Scientist: What surface does this nanobody cover on its target, integration host factor from Collinsella? Here are the sequences.

Target: MDEFDELSDAEIDALTEMDEMGKGIPNPIPLLTKEERSAASQKAIETRRTRMRLKREMKEGNLSVAAAIELPVMRRMKVFEFIRAIPGIGPNRAREFMLANSIADNRRVGGLSKHRRAQVIALGGER

Starting nanobody: QVQLQESGGGLVQAGGSLRLSCAASGGTSSIKAMGWFRQAPGKEREFVAASQWSSGNTYYADSVRGRFTISRDNAKNTVYLEMNSLKPEDTAVYYCAATLVYLSSSFQEDLFAFWGQGTQVTVSS

Predicted structure:
């Protein structure tokens, strides 16, 4: 297998989350070593950083749901995480929306049917 | 639906110049940036250049900086890639791509939602 699967999604999330919080790597015990940031890890970390920026732009109203949902980089993001980036949508509203529309907890953006994609776009309030 | 159409590829001698064009049509009002990627035989597709619509900012891969120039014509929703001082290493299929987000420090291909079919550029020695 020549694909980069050395780091799990959870490990990538942890790396991204620590970097986002601005915590320095603990000295002398870093959260992740430089070796764990190999070329494969760097691409995955870059993807996570990009997603965090795009979620911030969504929350700030600088990126519409309709535009964001079309980006390939969002395809593997969980739907819950994605819709929480919509302005005014907190965890409770996001959960209610997913239940009301029968969207499973593990569903990713790329796995949404055309109908459910339309409902997610409508949640963003743009006509 | 955004559609991208490249033109201008071909065969050129080393040291020569070529100009690629890419016209966007369809729902183009959402486009924030357009640019070029290339894929040489046996290699991964790599970023070449991009132009951000609102600011006019341009971005270049290190391998082409100083030799290639990206420009645009907003009235035609068209970007151009002027390629000068071409080398055999520039031989590749060149793809036009468009994104719905502002570019900053990352030019990974999965930011780009729309792609052209590609145009072959061959640089002979």
């Amino acid at each position: 297998m020549d694909e980069f699967d050395e780091l799990s999604d959870a490990e990538i999330d942890a790396l991204t989350e620590m970097d986002e919080m601005g915590k320095g790597i603990p000295n002398p015990i870093p959260l992740l070593t430089k070796e764990e940031r190999s070329a494969a890890s760097q691409k995955a970390i870059e993807t996570r950083r990009t997603r965090m920026r795009l979620k911030r732009e969504m929350k700030e109203g600088n990126l519409s749901v309709a535009a964001a949902i079309e980006l390939p980089v969002m395809r593997r993001m969980k739907v819950f995480e994605f819709i929480r980036a919509i302005p005014g949508i907190g965890p409770n509203r996001a959960r209610e929306f997913m239940l009301a529309n029968s969207i499973a907890d593990n569903r990713r953006v790329g796995g949404l049917s055309k109908h459910r994609r339309a409902q997610v776009i409508a949640l963003g309030g743009e006509r | 639906q955004v559609q991208l159409q490249e033109s201008g590829g071909g065969l050129v001698q080393a040291g020569g110049s070529l100009r690629l064009s890419c016209a966007a049509s369809g729902g183009t009002s959402s486009i924030k940036a357009m640019g070029w990627f290339r894929q040489a035989p046996g290699k991964e597709r790599e970023f070449v250049a991009a132009s951000q619509w609102s600011s006019g900012n341009t971005y270049y891969a290190d391998s082409v900086r100083g030799r290639f120039t990206i420009s645009r014509d907003n009235a035609k929703n068209t970007v151009y890639l002027e390629m000068n001082s071409l080398k055999p290493e520039d031989t590749a299929v060149y793809y036009c791509a468009a994104t719905l987000v502002y570019l900053s420090s990352s030019f990974q291909e999965d930011l780009f939602a729309f792609w052209g079919q590609g145009t072959q550029v061959t640089v002979s020695s």

Colleague: A mostly helical patch, running from the target's Glu46, Thr47 and Thr50, past Leu54 and Leu63, to Ala67 and the stretch from Glu70 to Val73. The nanobody reaches it through CDR3. Numbering is sequential along each chain, not an antibody scheme. All structures and binding effects here are computed, not measured.

Scientist: Call the best design so far the template. What about isoleucine in place of the binder's Asp110, which rests against the target's Pro72 and Val73 and shares a backbone hydrogen bond with Val73?

Colleague: Computed binding goes down sharply, and the candidate has no reliable placement. The position may need a polar side chain, or branching near the backbone may disturb that bond.

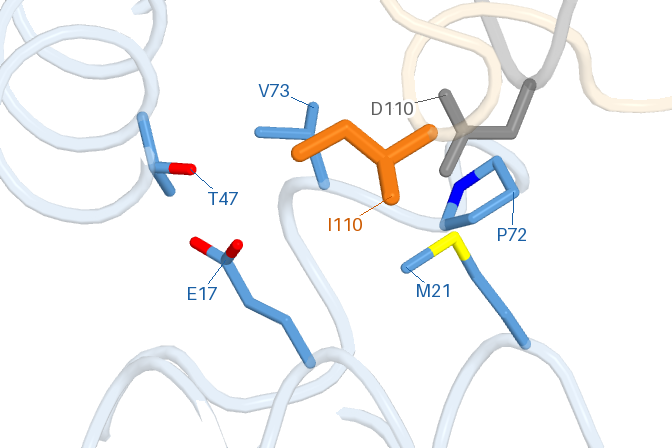
Isoleucine in place of Asp110 near Thr47, Pro72 and Val73, with the old side chain gray, the new one orange and target residues blue. Each close-up shows one of several predicted models, with close polar atoms joined by dashes; the text goes by what most predictions agree on, which may be fewer bonds.

Scientist: And asparagine in place of Gln52, a CDR2 residue with no lasting hold on the target?

Colleague: That is predicted to improve binding, and it becomes the template. Asn52 makes no consistent contact either, so the interface doesn't explain the gain.

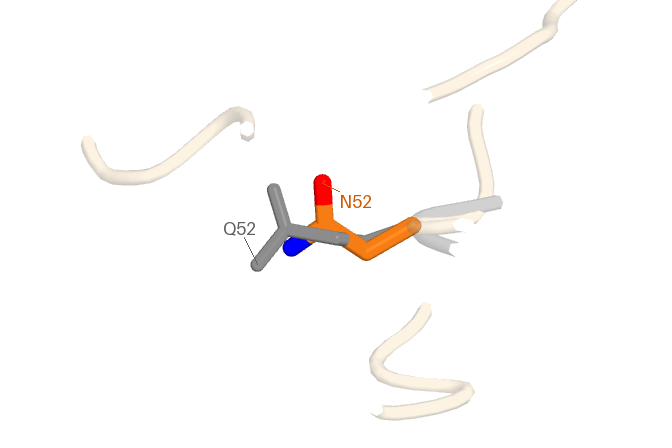
Asparagine in place of Gln52, with no target residue close enough to draw.

Scientist: Back in CDR3, take histidine in place of Thr99 with aspartate in place of Ser104. The originals just graze the target's Leu71 and Arg53, respectively.

Colleague: The pair is strongly disfavored by the calculation. No dependable binding geometry emerges, so there is no evidence that aspartate pairs with Arg53, and neither substitution can be singled out.

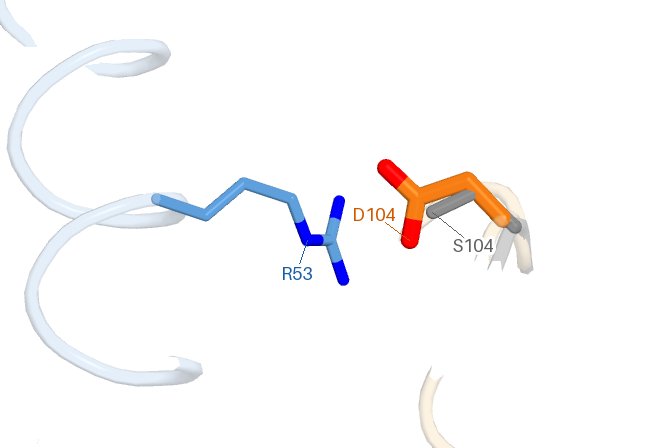
Aspartate in place of Ser104 near Arg53, with the candidate laid onto the earlier design's pose.

Scientist: What about histidine in place of Leu100, which lies against the target's Ala67 and Glu70, together with phenylalanine in place of Ser104?

Colleague: They are predicted to be very harmful. His100 keeps Ala67 and hydrogen-bonds to Glu70, while Phe104 leans on Arg53. Either ring might fit poorly despite those contacts.

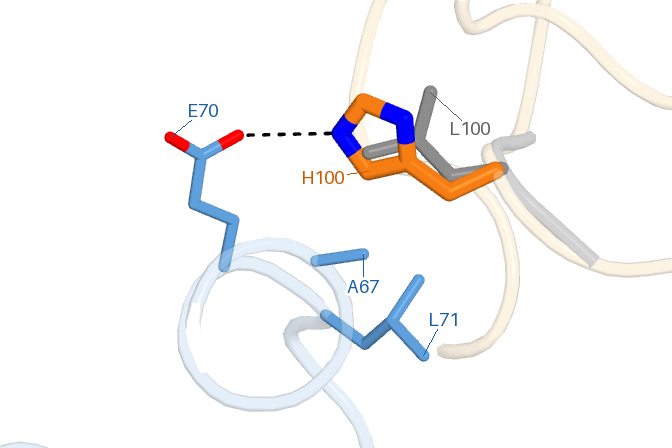
Histidine in place of Leu100 near Ala67, Glu70 and Leu71, with the old binder laid onto the new pose.

Scientist: The binder's Ser106 hydrogen-bonds to the target's Glu46. How does threonine in its place fare?

Colleague: Computed binding goes down. Thr106 bonds to the target's Thr50 instead. The added methyl group may turn the hydroxyl away from the carboxylate, a stronger acceptor.

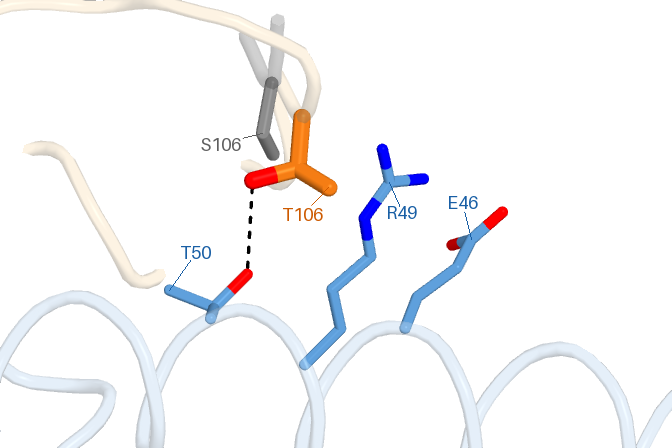
Threonine in place of Ser106 beside Glu46, Arg49 and Thr50.

Scientist: And valine in place of Phe112, which only brushes the target's Pro72?

Colleague: It is predicted to impair binding severely. Val112 still brushes Pro72, but the binder's Asp110 loses its contact there, and its Gln108 trades a hydrogen bond with Thr47 for one with Glu46. Those shifts suggest the ring supports the shape of CDR3.

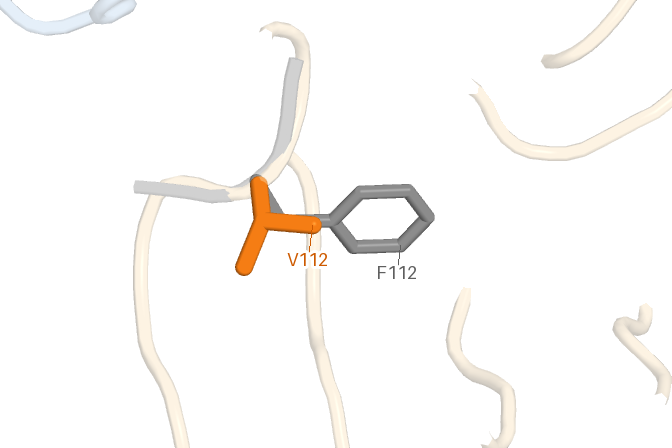
Valine in place of Phe112, with no target residue close enough to draw.

Scientist: Then asparagine in place of that same Phe112, at the edge of Pro72?

Colleague: The calculation heavily disfavors it and finds no convincing pose. Like valine, asparagine probably lacks the large nonpolar surface needed to brace the loop.

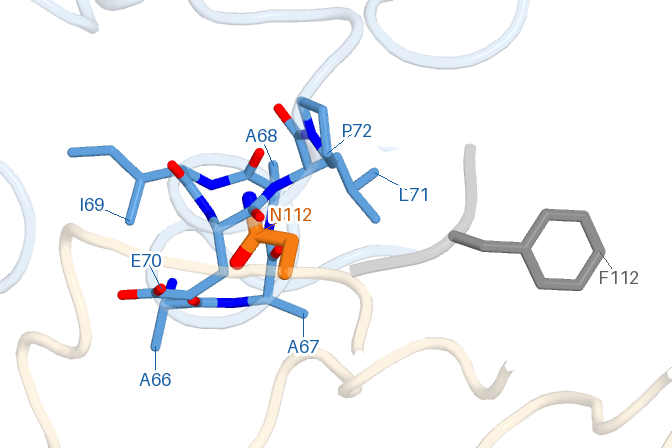
Asparagine in place of Phe112 near target residues Ala66 through Pro72, with the candidate laid onto the earlier design's pose.

Scientist: Consider threonine in place of Leu100, by Ala67 and Glu70, plus asparagine in place of Asp110, by Pro72 and Val73.

Colleague: Together they are predicted to be harmful. Thr100 touches Ala67 and hydrogen-bonds to its backbone, but gives up Glu70. Asn110 preserves aspartate's contacts, while the binder's Gln108 loses its bond to Thr50. The cost could come from reduced nonpolar bulk, the missing charge, or both.

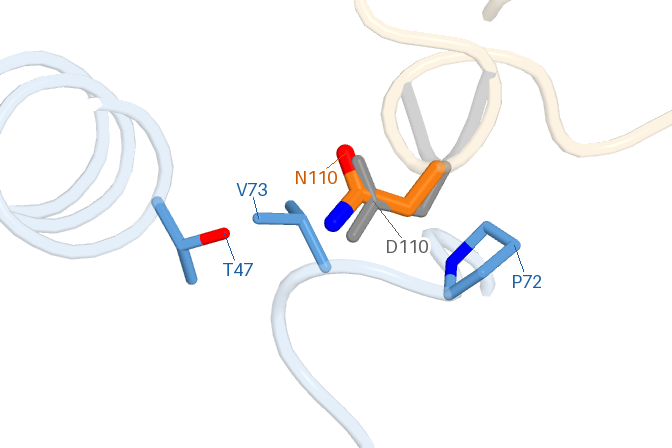
Asparagine in place of Asp110 near Thr47, Pro72 and Val73.

Scientist: The template's Gln108 lies against Glu46 and Thr50 and hydrogen-bonds to Thr47 and Thr50. Its Ala113 skims Glu70 and Pro72. What about serine in place of each?

Colleague: Computed binding goes down a long way. Ser108 holds nothing consistently, Ser113 bonds to the backbone of Glu70, and the binder's Asp110 slips off Pro72. Serine at 108 is probably too short to reach the helix, though the substitutions aren't separated.

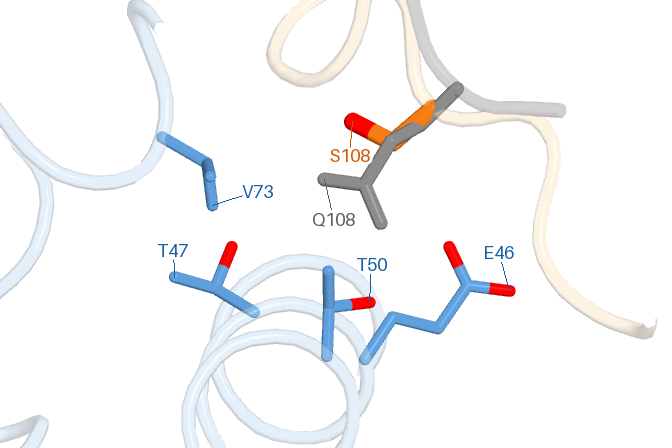
Serine in place of Gln108 near Glu46, Thr47, Thr50 and Val73.

Scientist: How about valine in place of Leu100 alone, against Ala67 and Glu70?

Colleague: That is disfavored by the calculation. Val100 keeps Ala67 but exchanges Glu70 for Leu71. Being nonpolar seems insufficient, so leucine's reach and shape probably matter.

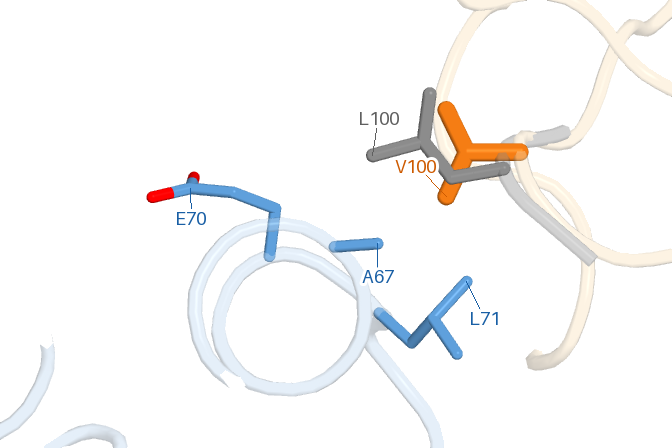
Valine in place of Leu100 near Ala67, Glu70 and Leu71.

Scientist: And arginine in place of Phe107, which makes glancing contact with the target's Glu46?

Colleague: It is predicted to impair binding. Arg107 forms no lasting contact, even with that acidic residue. The ring may help organize the loop, but the contacts don't settle it.

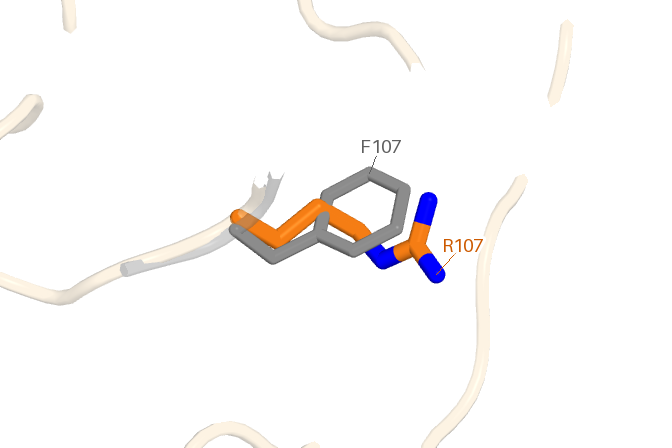
Arginine in place of Phe107, with no target residue close enough to draw.

Scientist: Take leucine in place of Gln108, the partner of Glu46, Thr47 and Thr50, with glutamate in place of Asp110, the partner of Pro72 and Val73.

Colleague: Computed binding goes up, and the template takes both. Leu108 gives up the hydrogen bonds but lies along the target's Lys43, Glu46, Thr47 and Thr50. Glu110 retains aspartate's contacts and adds a salt bridge to Lys43. Leucine plausibly suits the carbon-rich parts of those side chains, while the longer acid reaches the lysine. Neither can take sole credit.

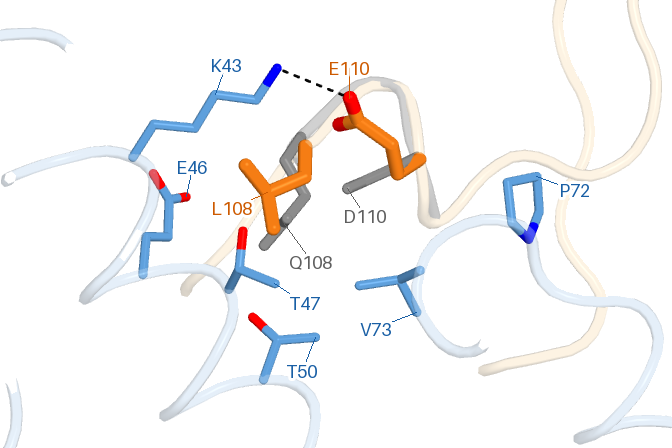
Leucine in place of Gln108 and glutamate in place of Asp110, near Lys43, Glu46, Thr47, Thr50, Pro72 and Val73.

Scientist: What about proline in place of Ala113, on the fringe of Glu70 and Pro72?

Colleague: Proline is predicted to be helpful and joins the template. It nestles against the target's Leu71 and Pro72. Its ring likely adds nonpolar contact and may stiffen the loop.

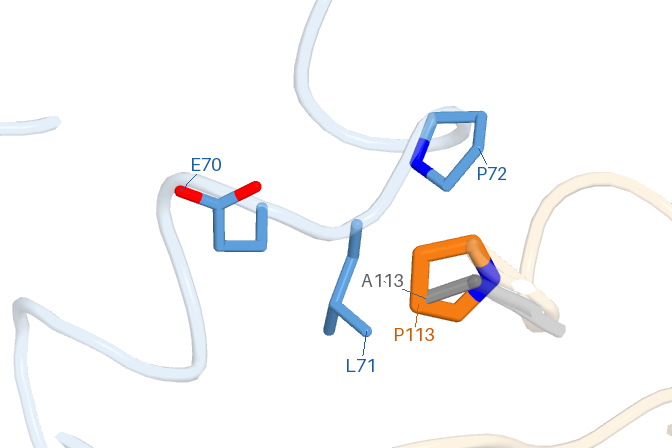
Proline in place of Ala113 beside Glu70, Leu71 and Pro72.

Scientist: And phenylalanine in place of Leu111, which sits against the target's Thr50?

Colleague: Computed binding goes down steeply, leaving no trustworthy model of the complex. The space beside Thr50 may be too tight for an aromatic ring.

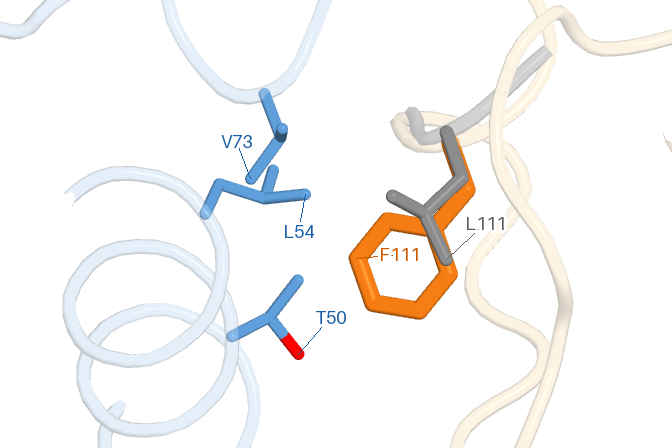
Phenylalanine in place of Leu111 near Thr50, Leu54 and Val73.

Scientist: What of arginine in place of Leu100, again at Ala67 and Glu70?

Colleague: It is predicted to be very harmful, although Arg100 keeps Ala67 and forms a salt bridge with Glu70. Pulling charges out of water is costly, and the bridge may not repay losing leucine's fit.

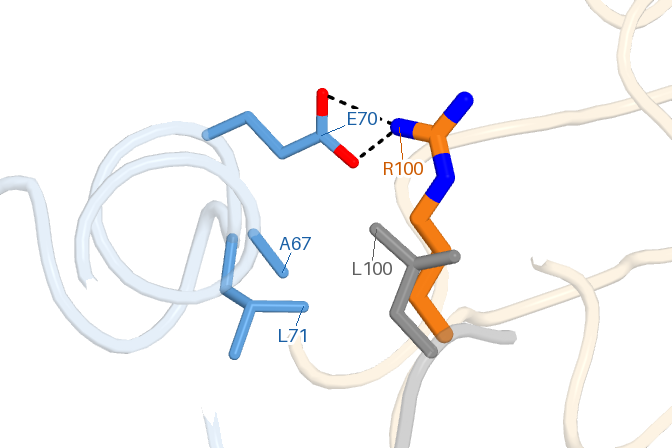
Arginine in place of Leu100 near Ala67, Glu70 and Leu71.

Scientist: Which design comes out best overall?

Colleague: The one carrying Asn52, Leu108, Glu110 and Pro113. Its interface is modelled confidently, and the calculation favors it far above the start.

Its sequence: QVQLQESGGGLVQAGGSLRLSCAASGGTSSIKAMGWFRQAPGKEREFVAASNWSSGNTYYADSVRGRFTISRDNAKNTVYLEMNSLKPEDTAVYYCAATLVYLSSSFLEELFPFWGQGTQVTVSS

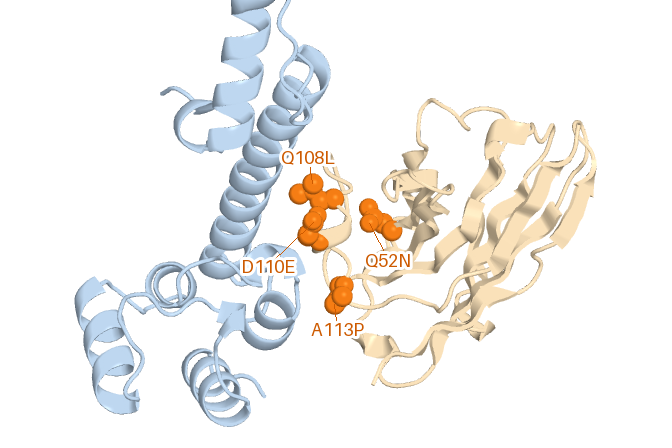
The whole final complex, with the target pale blue, the binder pale orange and side chains that differ from the start as orange spheres.

Scientist: So what does this target want from a binder?

Colleague: The predictions favor a largely nonpolar CDR3 face: Leu100 on the target's Ala67 and Glu70, Leu108 on Glu46 and Thr47, Leu111 on Thr50, and Pro113 on Leu71 and Pro72. Val101, never varied, covers Leu54, Leu63 and Leu71.

Among polar residues, they favor small Ser106, which ends up bonding to both Glu46 and Thr50, and Glu110, introduced alongside Leu108, which pairs with Lys43 and keeps the backbone bond to Val73. They also favor Phe107, Phe112 and Asn52, despite little or no target contact.

They disfavor shortening Leu100 or making it polar, branching at 106, isoleucine at 110, an aromatic ring at 111, and losing the rings at 107 or 112. Here, a new hydrogen bond or salt bridge is no guarantee of better predicted binding when it displaces a side chain that already fits.